A minibinder for a DNA-binding response regulator

Our target is a DNA-binding response regulator from Enterobacterales, possibly just one domain of it.

Target sequence: MEPFIYLIDDDQAIRCSLSSLLATMGWQTRAYESVLDFQQQMQEPQAISGCLLLDIRMPGKSGLLLLEEWQRQGLAIPVIIMTGHGNIDLCRRAFKNGAFEFLTKPIDADLLIETVSAALEHQHLLQKQRAENAELTDKLSTLSAREYEITLLIMEGKSSKEIAHDLTLSPRTVEAHRANLFAKLEINSLVKLITIYGGLLTKNMD

Starting binder: MDAEELFKKFNEALKKFYKLSKKNKKKSRKILRYIAKKFLKYLYKFKDGNKEEGIKKFKELLKELREEIKKLEKE

A model of the two together, with the target as the first chain:
Amino acid sequence: MEPFIYLIDDDQAIRCSLSSLLATMGWQTRAYESVLDFQQQMQEPQAISGCLLLDIRMPGKSGLLLLEEWQRQGLAIPVIIMTGHGNIDLCRRAFKNGAFEFLTKPIDADLLIETVSAALEHQHLLQKQRAENAELTDKLSTLSAREYEITLLIMEGKSSKEIAHDLTLSPRTVEAHRANLFAKLEINSLVKLITIYGGLLTKNMD
Amino acid sequence: MDAEELFKKFNEALKKFYKLSKKNKKKSRKILRYIAKKFLKYLYKFKDGNKEEGIKKFKELLKELREEIKKLEKE
Repeated sequence: MEPFIYLIDDDQAIRCSLSSLLATMGWQTRAYESVLDFQQQMQEPQAISGCLLLDIRMPGKSGLLLLEEWQRQGLAIPVIIMTGHGNIDLCRRAFKNGAFEFLTKPIDADLLIETVSAALEHQHLLQKQRAENAELTDKLSTLSAREYEITLLIMEGKSSKEIAHDLTLSPRTVEAHRANLFAKLEINSLVKLITIYGGLLTKNMD
Repeated sequence: MDAEELFKKFNEALKKFYKLSKKNKKKSRKILRYIAKKFLKYLYKFKDGNKEEGIKKFKELLKELREEIKKLEKE
């Protein structure tokens, strides 16, 4: 199933025009007349795929405030802000709150297509990284408490002798644990432990 | 015809063109993109205060779209 281009704009003609243009790229759109309309129909913002085109100037509630709220909730897709004003302060606030890009009206058709294409590629890359991290996290979860402890000490650069001393184990027992954890993590060297798992292990140490 | 009705007729024509175009996607996609880009450009000109000129350009674009529909119906 292909990602959707979510579109929030209170102007029906704009929604129709942008949807028609995006359809020329084979992209499907889901258009909403307001933030409230989008929120009422959206069940899990973390589970959607694609990108969001958001008109920042809307009746009742600023689209910028919505972006701030969604950043806290962990919206899973890139947000492209559309506005009738090229206010530099609005741009700074939008990017600070995690907007992917900012487009000023009148929206240029070629720039819109280029920007949406870049947002979809960015979202695809993030999904790939999340899938890879989830797979690695699952492998780490197969480690016993002792194996995980030894993994962290290996990451600190400690030898099997030092680990044995620190944990009150024989060096032979440490080597057995090391062989088991390497097998569980599907690696064959310290270099691979560091390069594949290092980011996840460093984050968890904090 | 007022602007709101013109926009509705334009959107209906676009949907018809899209349905007819499924047989020749490459040629139809190029034409659809040309029409859709013009639609967006003229819509902004209409909203920027050039309402009579905008309506005129929309009517011309709708006529052009209907001519493309007729070409597809002959295929």

All the structures and binding outcomes here are computed predictions, and no experiment stands behind them.

Round 1. When A36G is modeled, the complex with the target is strongly destabilized. In the starting binder, our first baseline, A36 sits in helix 2 and rests its methyl group against the target's L21. With glycine there, the binder can no longer be placed on the target with confidence. Glycine removes that small hydrophobic contact and also tends to loosen a helix, so either effect could be responsible. We keep the alanine.

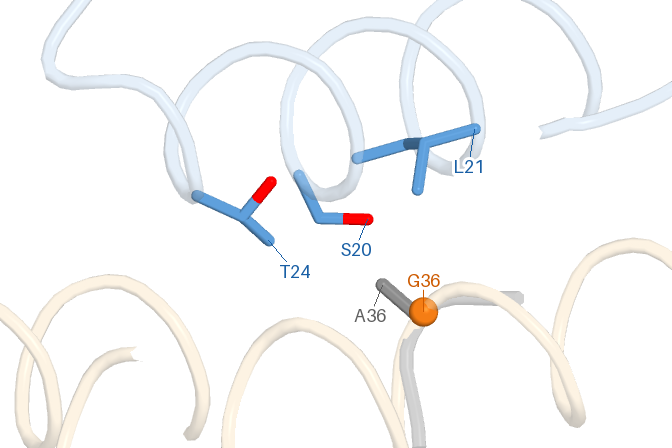
A36G on the binder near the target's S20, L21 and T24, with the old side chain in gray, the new one in orange and target residues in blue. The close-ups each come from a single predicted structure, whose polar contacts are dashed; a bond that most other predictions lack is treated as absent in the text.

Round 2. Here we examine K8E and L14M together, and predicted binding is enhanced by them. Both lie in the binder's helix 1. Position 8 has no lasting contact with the target as lysine or as glutamate, and position 14 only grazes the target's S20 as leucine or as methionine. Elsewhere, the binder's L40 loses a backbone hydrogen bond to the target's S17. These contacts don't explain the gain, and we can't assign it to either mutation. Both go into the baseline.

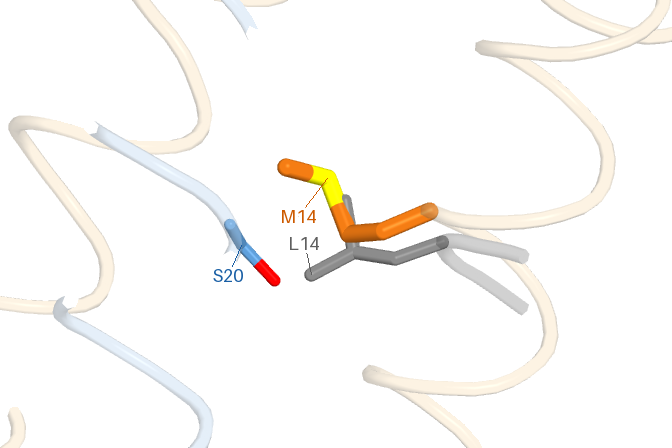
The binder's L14M mutation, shown with the target's S20.

Round 3. Here's what K37N does to this binder: it sharply lowers predicted affinity. K37, in helix 2, has two jobs in the baseline. It lies against the target's A109, and its positive tip forms a salt bridge with the target's D110. The asparagine variant yields no reliable bound arrangement. Asparagine is shorter, uncharged and less comfortable in a helix, so it plausibly can do neither job. The lysine stays.

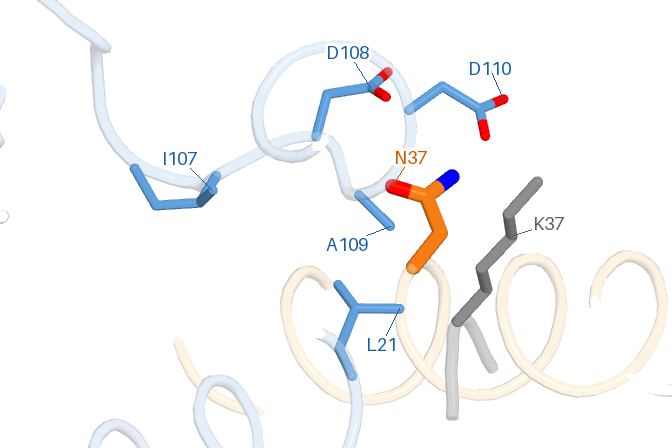
K37N on the binder, with the target's L21, I107, D108, A109 and D110.

Round 4. The K47H variant is predicted to bind far less strongly. K47, farther along the binder's helix 2, makes a salt bridge with the target's D11 and leans on the target's I14. Histidine still reaches D11 with a hydrogen bond, but the salt bridge and the I14 contact are gone. It seems that a polar partner for D11 is not enough. Lysine offers both a full positive charge and a long hydrocarbon stem, and we retain it.

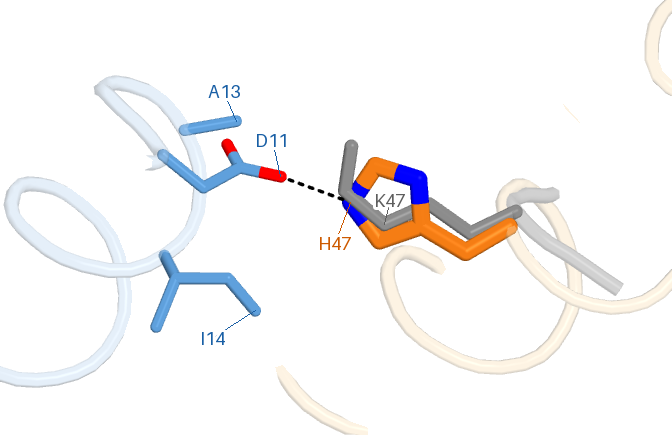
K47H on the binder, with the target's D11, A13 and I14.

Round 5. When K38Q is modeled, the complex is stabilized. Position 38 is next to K37 in the binder's helix 2, yet neither lysine nor glutamine makes a persistent contact with the target here. The one change we see is a loss, as the binder's L40 slips off the target's I107, so the contacts don't account for the result. Removing a charge from this lysine-rich helix might ease repulsion within the binder, but that is a guess. K38Q joins the baseline.

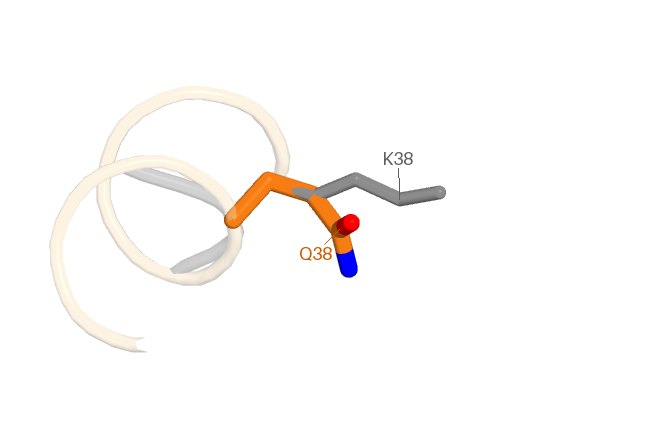
K38Q on the binder, with no target residue near enough to be drawn.

Round 6. Now we examine N11D with A36G, and predicted binding is diminished by the pair. The binder's N11, in helix 1, sits against the target's C16. Aspartate keeps that contact and adds a hydrogen bond to the target's S20. Meanwhile G36 only brushes the target's L21, and the binder's R33 loses contact with the target's M25. Given round 1, glycine is the natural suspect, although this pair alone can't separate the two effects. Neither mutation is kept.

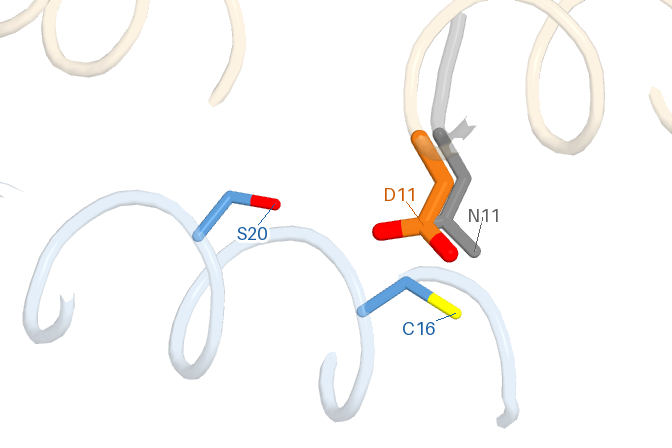
N11D on the binder, with the target's C16 and S20.

Round 7. Here's what A36F and L43E do together: they greatly reduce predicted affinity. In the baseline, the binder's A36 meets the target's L21, while its L43, about two turns along helix 2, covers the target's A13 and I14. With both mutated, the model finds no trustworthy placement for the binder. Phenylalanine may be too large for the space alanine occupies, and glutamate would bring a charge onto a hydrophobic patch. Either could be enough, and the baseline stands.

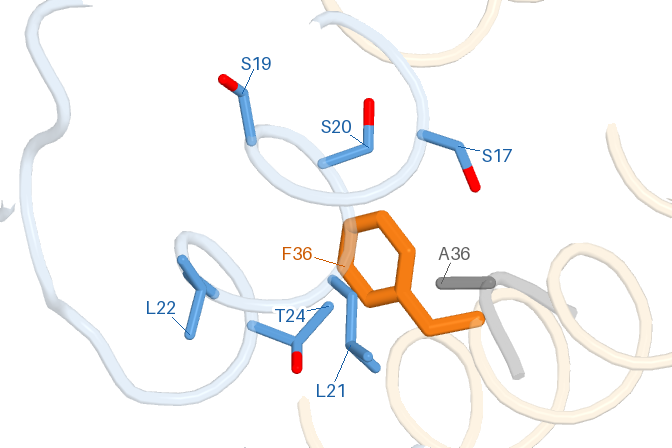
A36F, with the variant laid onto the earlier design's pose, beside the target's S17, S19, S20, L21, L22 and T24.

Round 8. The variant with N11L and A36F is expected to bind much less strongly. The baseline has the binder's N11 against the target's C16 and its A36 against L21, but the variant has no dependable bound structure in which to follow those contacts. A36F is what this round shares with the previous one, which suggests that a bulky ring prevents helix 2 from seating closely. Still, we haven't seen it alone, and leucine at 11 may contribute. We drop both.

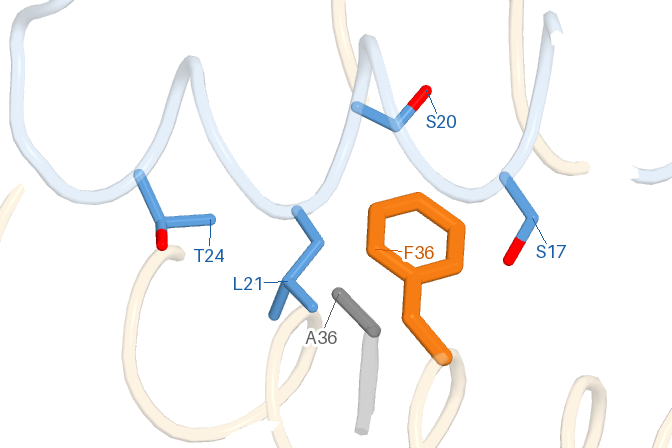
A36F on the binder, with the target's S17, S20, L21 and T24.

Round 9. When N11D is modeled by itself, the complex is essentially unaffected. Aspartate rests against the target's C16 just as asparagine does, and the hydrogen bond to S20 from round 6 does not appear. The two side chains are nearly the same size and shape, which may be all this contact asks for. That points further toward glycine as the cause of the loss in round 6. With nothing gained, the baseline keeps N11.

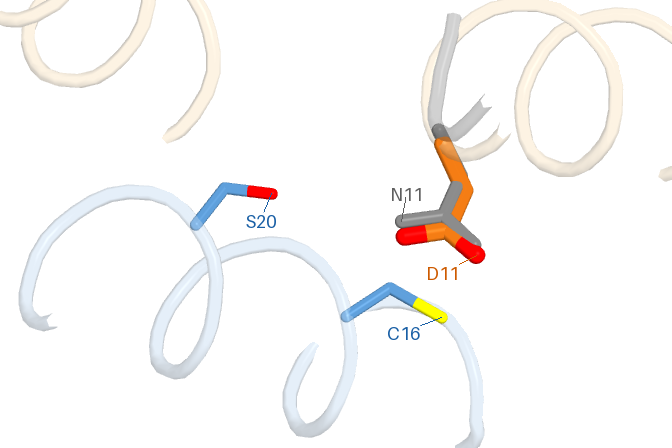
The binder's N11D mutation beside the target's C16 and S20.

Round 10. Here N11D is examined along with K19E, and predicted binding is about the same. The binder's D11 again holds the contact with the target's C16. Position 19, also in the binder's helix 1, has no regular contact with the target with either charge. Compared with round 9, then, reversing that charge makes little difference, as we might expect away from the interface. Neither mutation is carried forward.

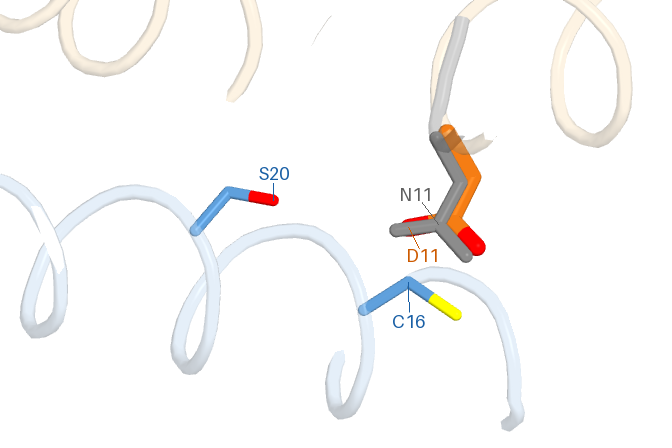
N11D, one of the binder's two mutations in this round, with the target's C16 and S20.

Round 11. Here's what A36G alone does to the current baseline: it lowers predicted affinity by a large margin. This time there is a bound structure to inspect. Where alanine sits firmly against the target's L21, glycine hardly reaches it. The binder's R33 picks up a contact with the target's I113, but that evidently doesn't compensate. So glycine can cause a loss without any help from N11D, and A36 remains.

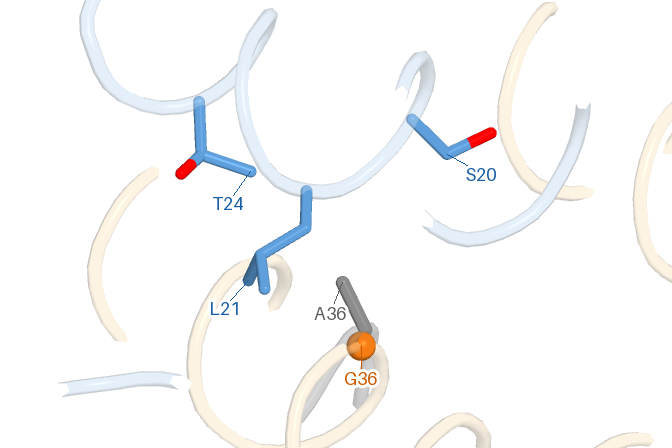
A36G on the binder, with the target's S20, L21 and T24.

Round 12. The F58I variant is predicted to bind more strongly. Position 58 is in the binder's helix 3, and neither phenylalanine nor isoleucine has a sustained contact with the target, so the interface offers no direct explanation. A smaller, branched hydrophobic residue could change how the binder's own helices fit together, and thus how helix 2 is presented, but we are only inferring that. F58I becomes part of the baseline.

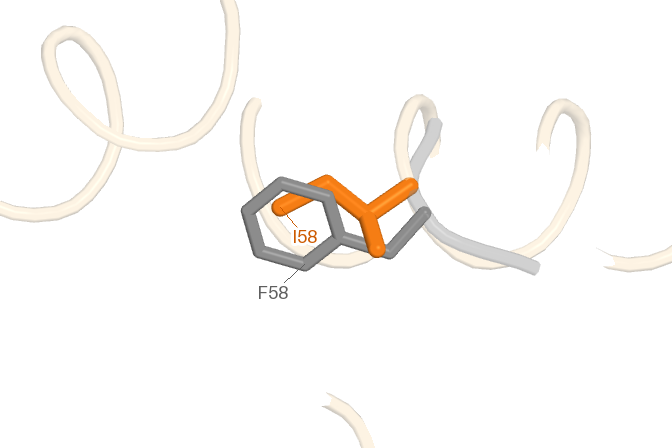
F58I on the binder, with no target residue close enough to show.

Round 13. When N11D is modeled on this updated baseline, the stability of the complex hardly changes. Once more, asparagine and aspartate both lie against the target's C16. The mutation in helix 3 has apparently not altered this site's tolerance for either an amide or an acid, and we stay with asparagine.

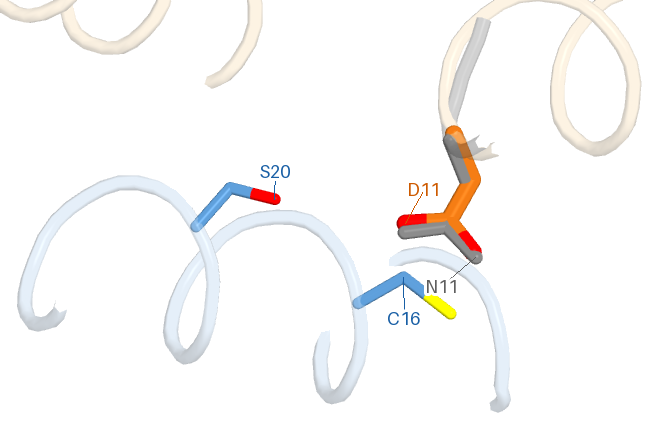
The binder's N11D mutation, shown with the target's C16 and S20.

Round 14. Next we examine A3P, and predicted binding is largely unaffected by it. Position 3 is at the beginning of the binder's helix 1 and makes no stable target contact before or after. Proline usually disrupts the middle of a helix, but it is often accepted in the first turn, where its missing backbone hydrogen isn't needed. That may be why it is tolerated here. The baseline keeps A3.

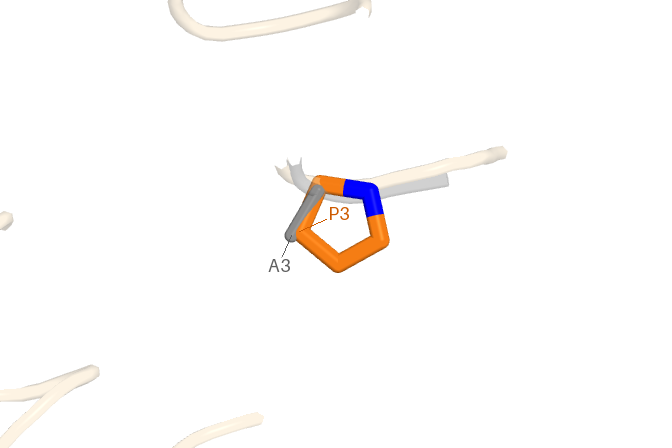
A3P on the binder, with no target residue within drawing range.

Round 15. Here's what A36G does with F58I in place: it lowers predicted affinity. The drop is clear, though less severe than in rounds 1 and 11. Again the binder's close contact with the target's L21 dwindles to a light touch, consistent with the alanine methyl group filling a space that glycine leaves empty. We keep A36.

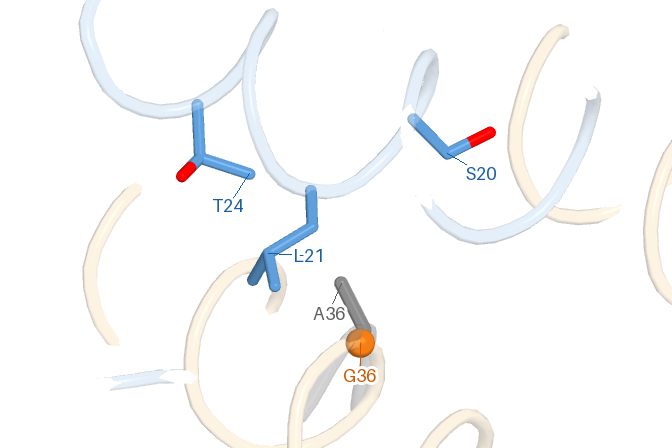
The binder's A36G mutation beside the target's S20, L21 and T24.

The best design overall is therefore the baseline from round 12, which carries K8E, L14M, K38Q and F58I. Its predicted binding is far better than that of the starting binder, and its interface is modeled with confidence.

Final binder: MDAEELFEKFNEAMKKFYKLSKKNKKKSRKILRYIAKQFLKYLYKFKDGNKEEGIKKIKELLKELREEIKKLEKE

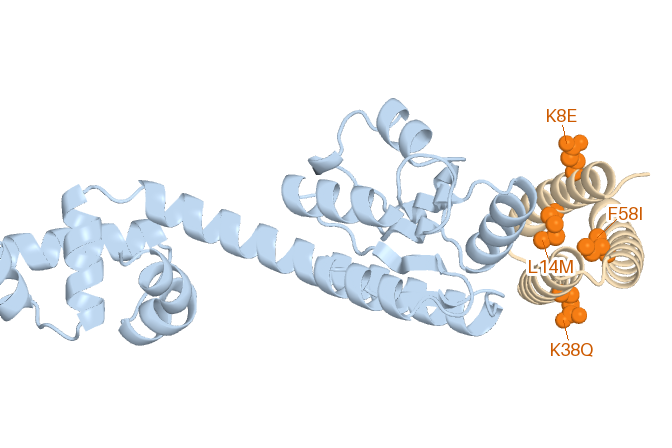
The whole final complex, with the target in pale blue, the binder in pale orange and the side chains that differ from the start as orange spheres.

So what does this target want? The predictions favor a binder whose helix 2 presents a hydrophobic face with a positive charge on either side. The binder's L40 meets the target's L18, A109 and I107, that last contact being present again in the final model. Its L43 covers the target's A13 and I14, and its Y44 spans I14, K105, P106 and I107. The binder's F39 rests on the target's S17, L32 rests on T24, and R33 hydrogen bonds to T24 while touching M25. From helix 1, the binder's F7, N11 and Y18 meet the target's A13, C16 and A23, respectively. Of these binder residues, only N11 is mutated on its own, and aspartate serves about equally well there. The case for the others rests mainly on their modeled contacts.

The clearest preferences are at binder positions 36, 37 and 47. The predictions favor alanine at 36, small but still able to reach the target's L21, and lysines at 37 and 47, which pair with the target's D110 and D11 while lying against A109 and I14. They argue against glycine at 36, asparagine at 37 and histidine at 47. Phenylalanine at 36, glutamate at 43 and leucine at 11 also call for caution, though we see them only in double mutants. The predicted gains all come from positions with little or no target contact, so the models favor preserving this binding face and exploring the scaffold around it.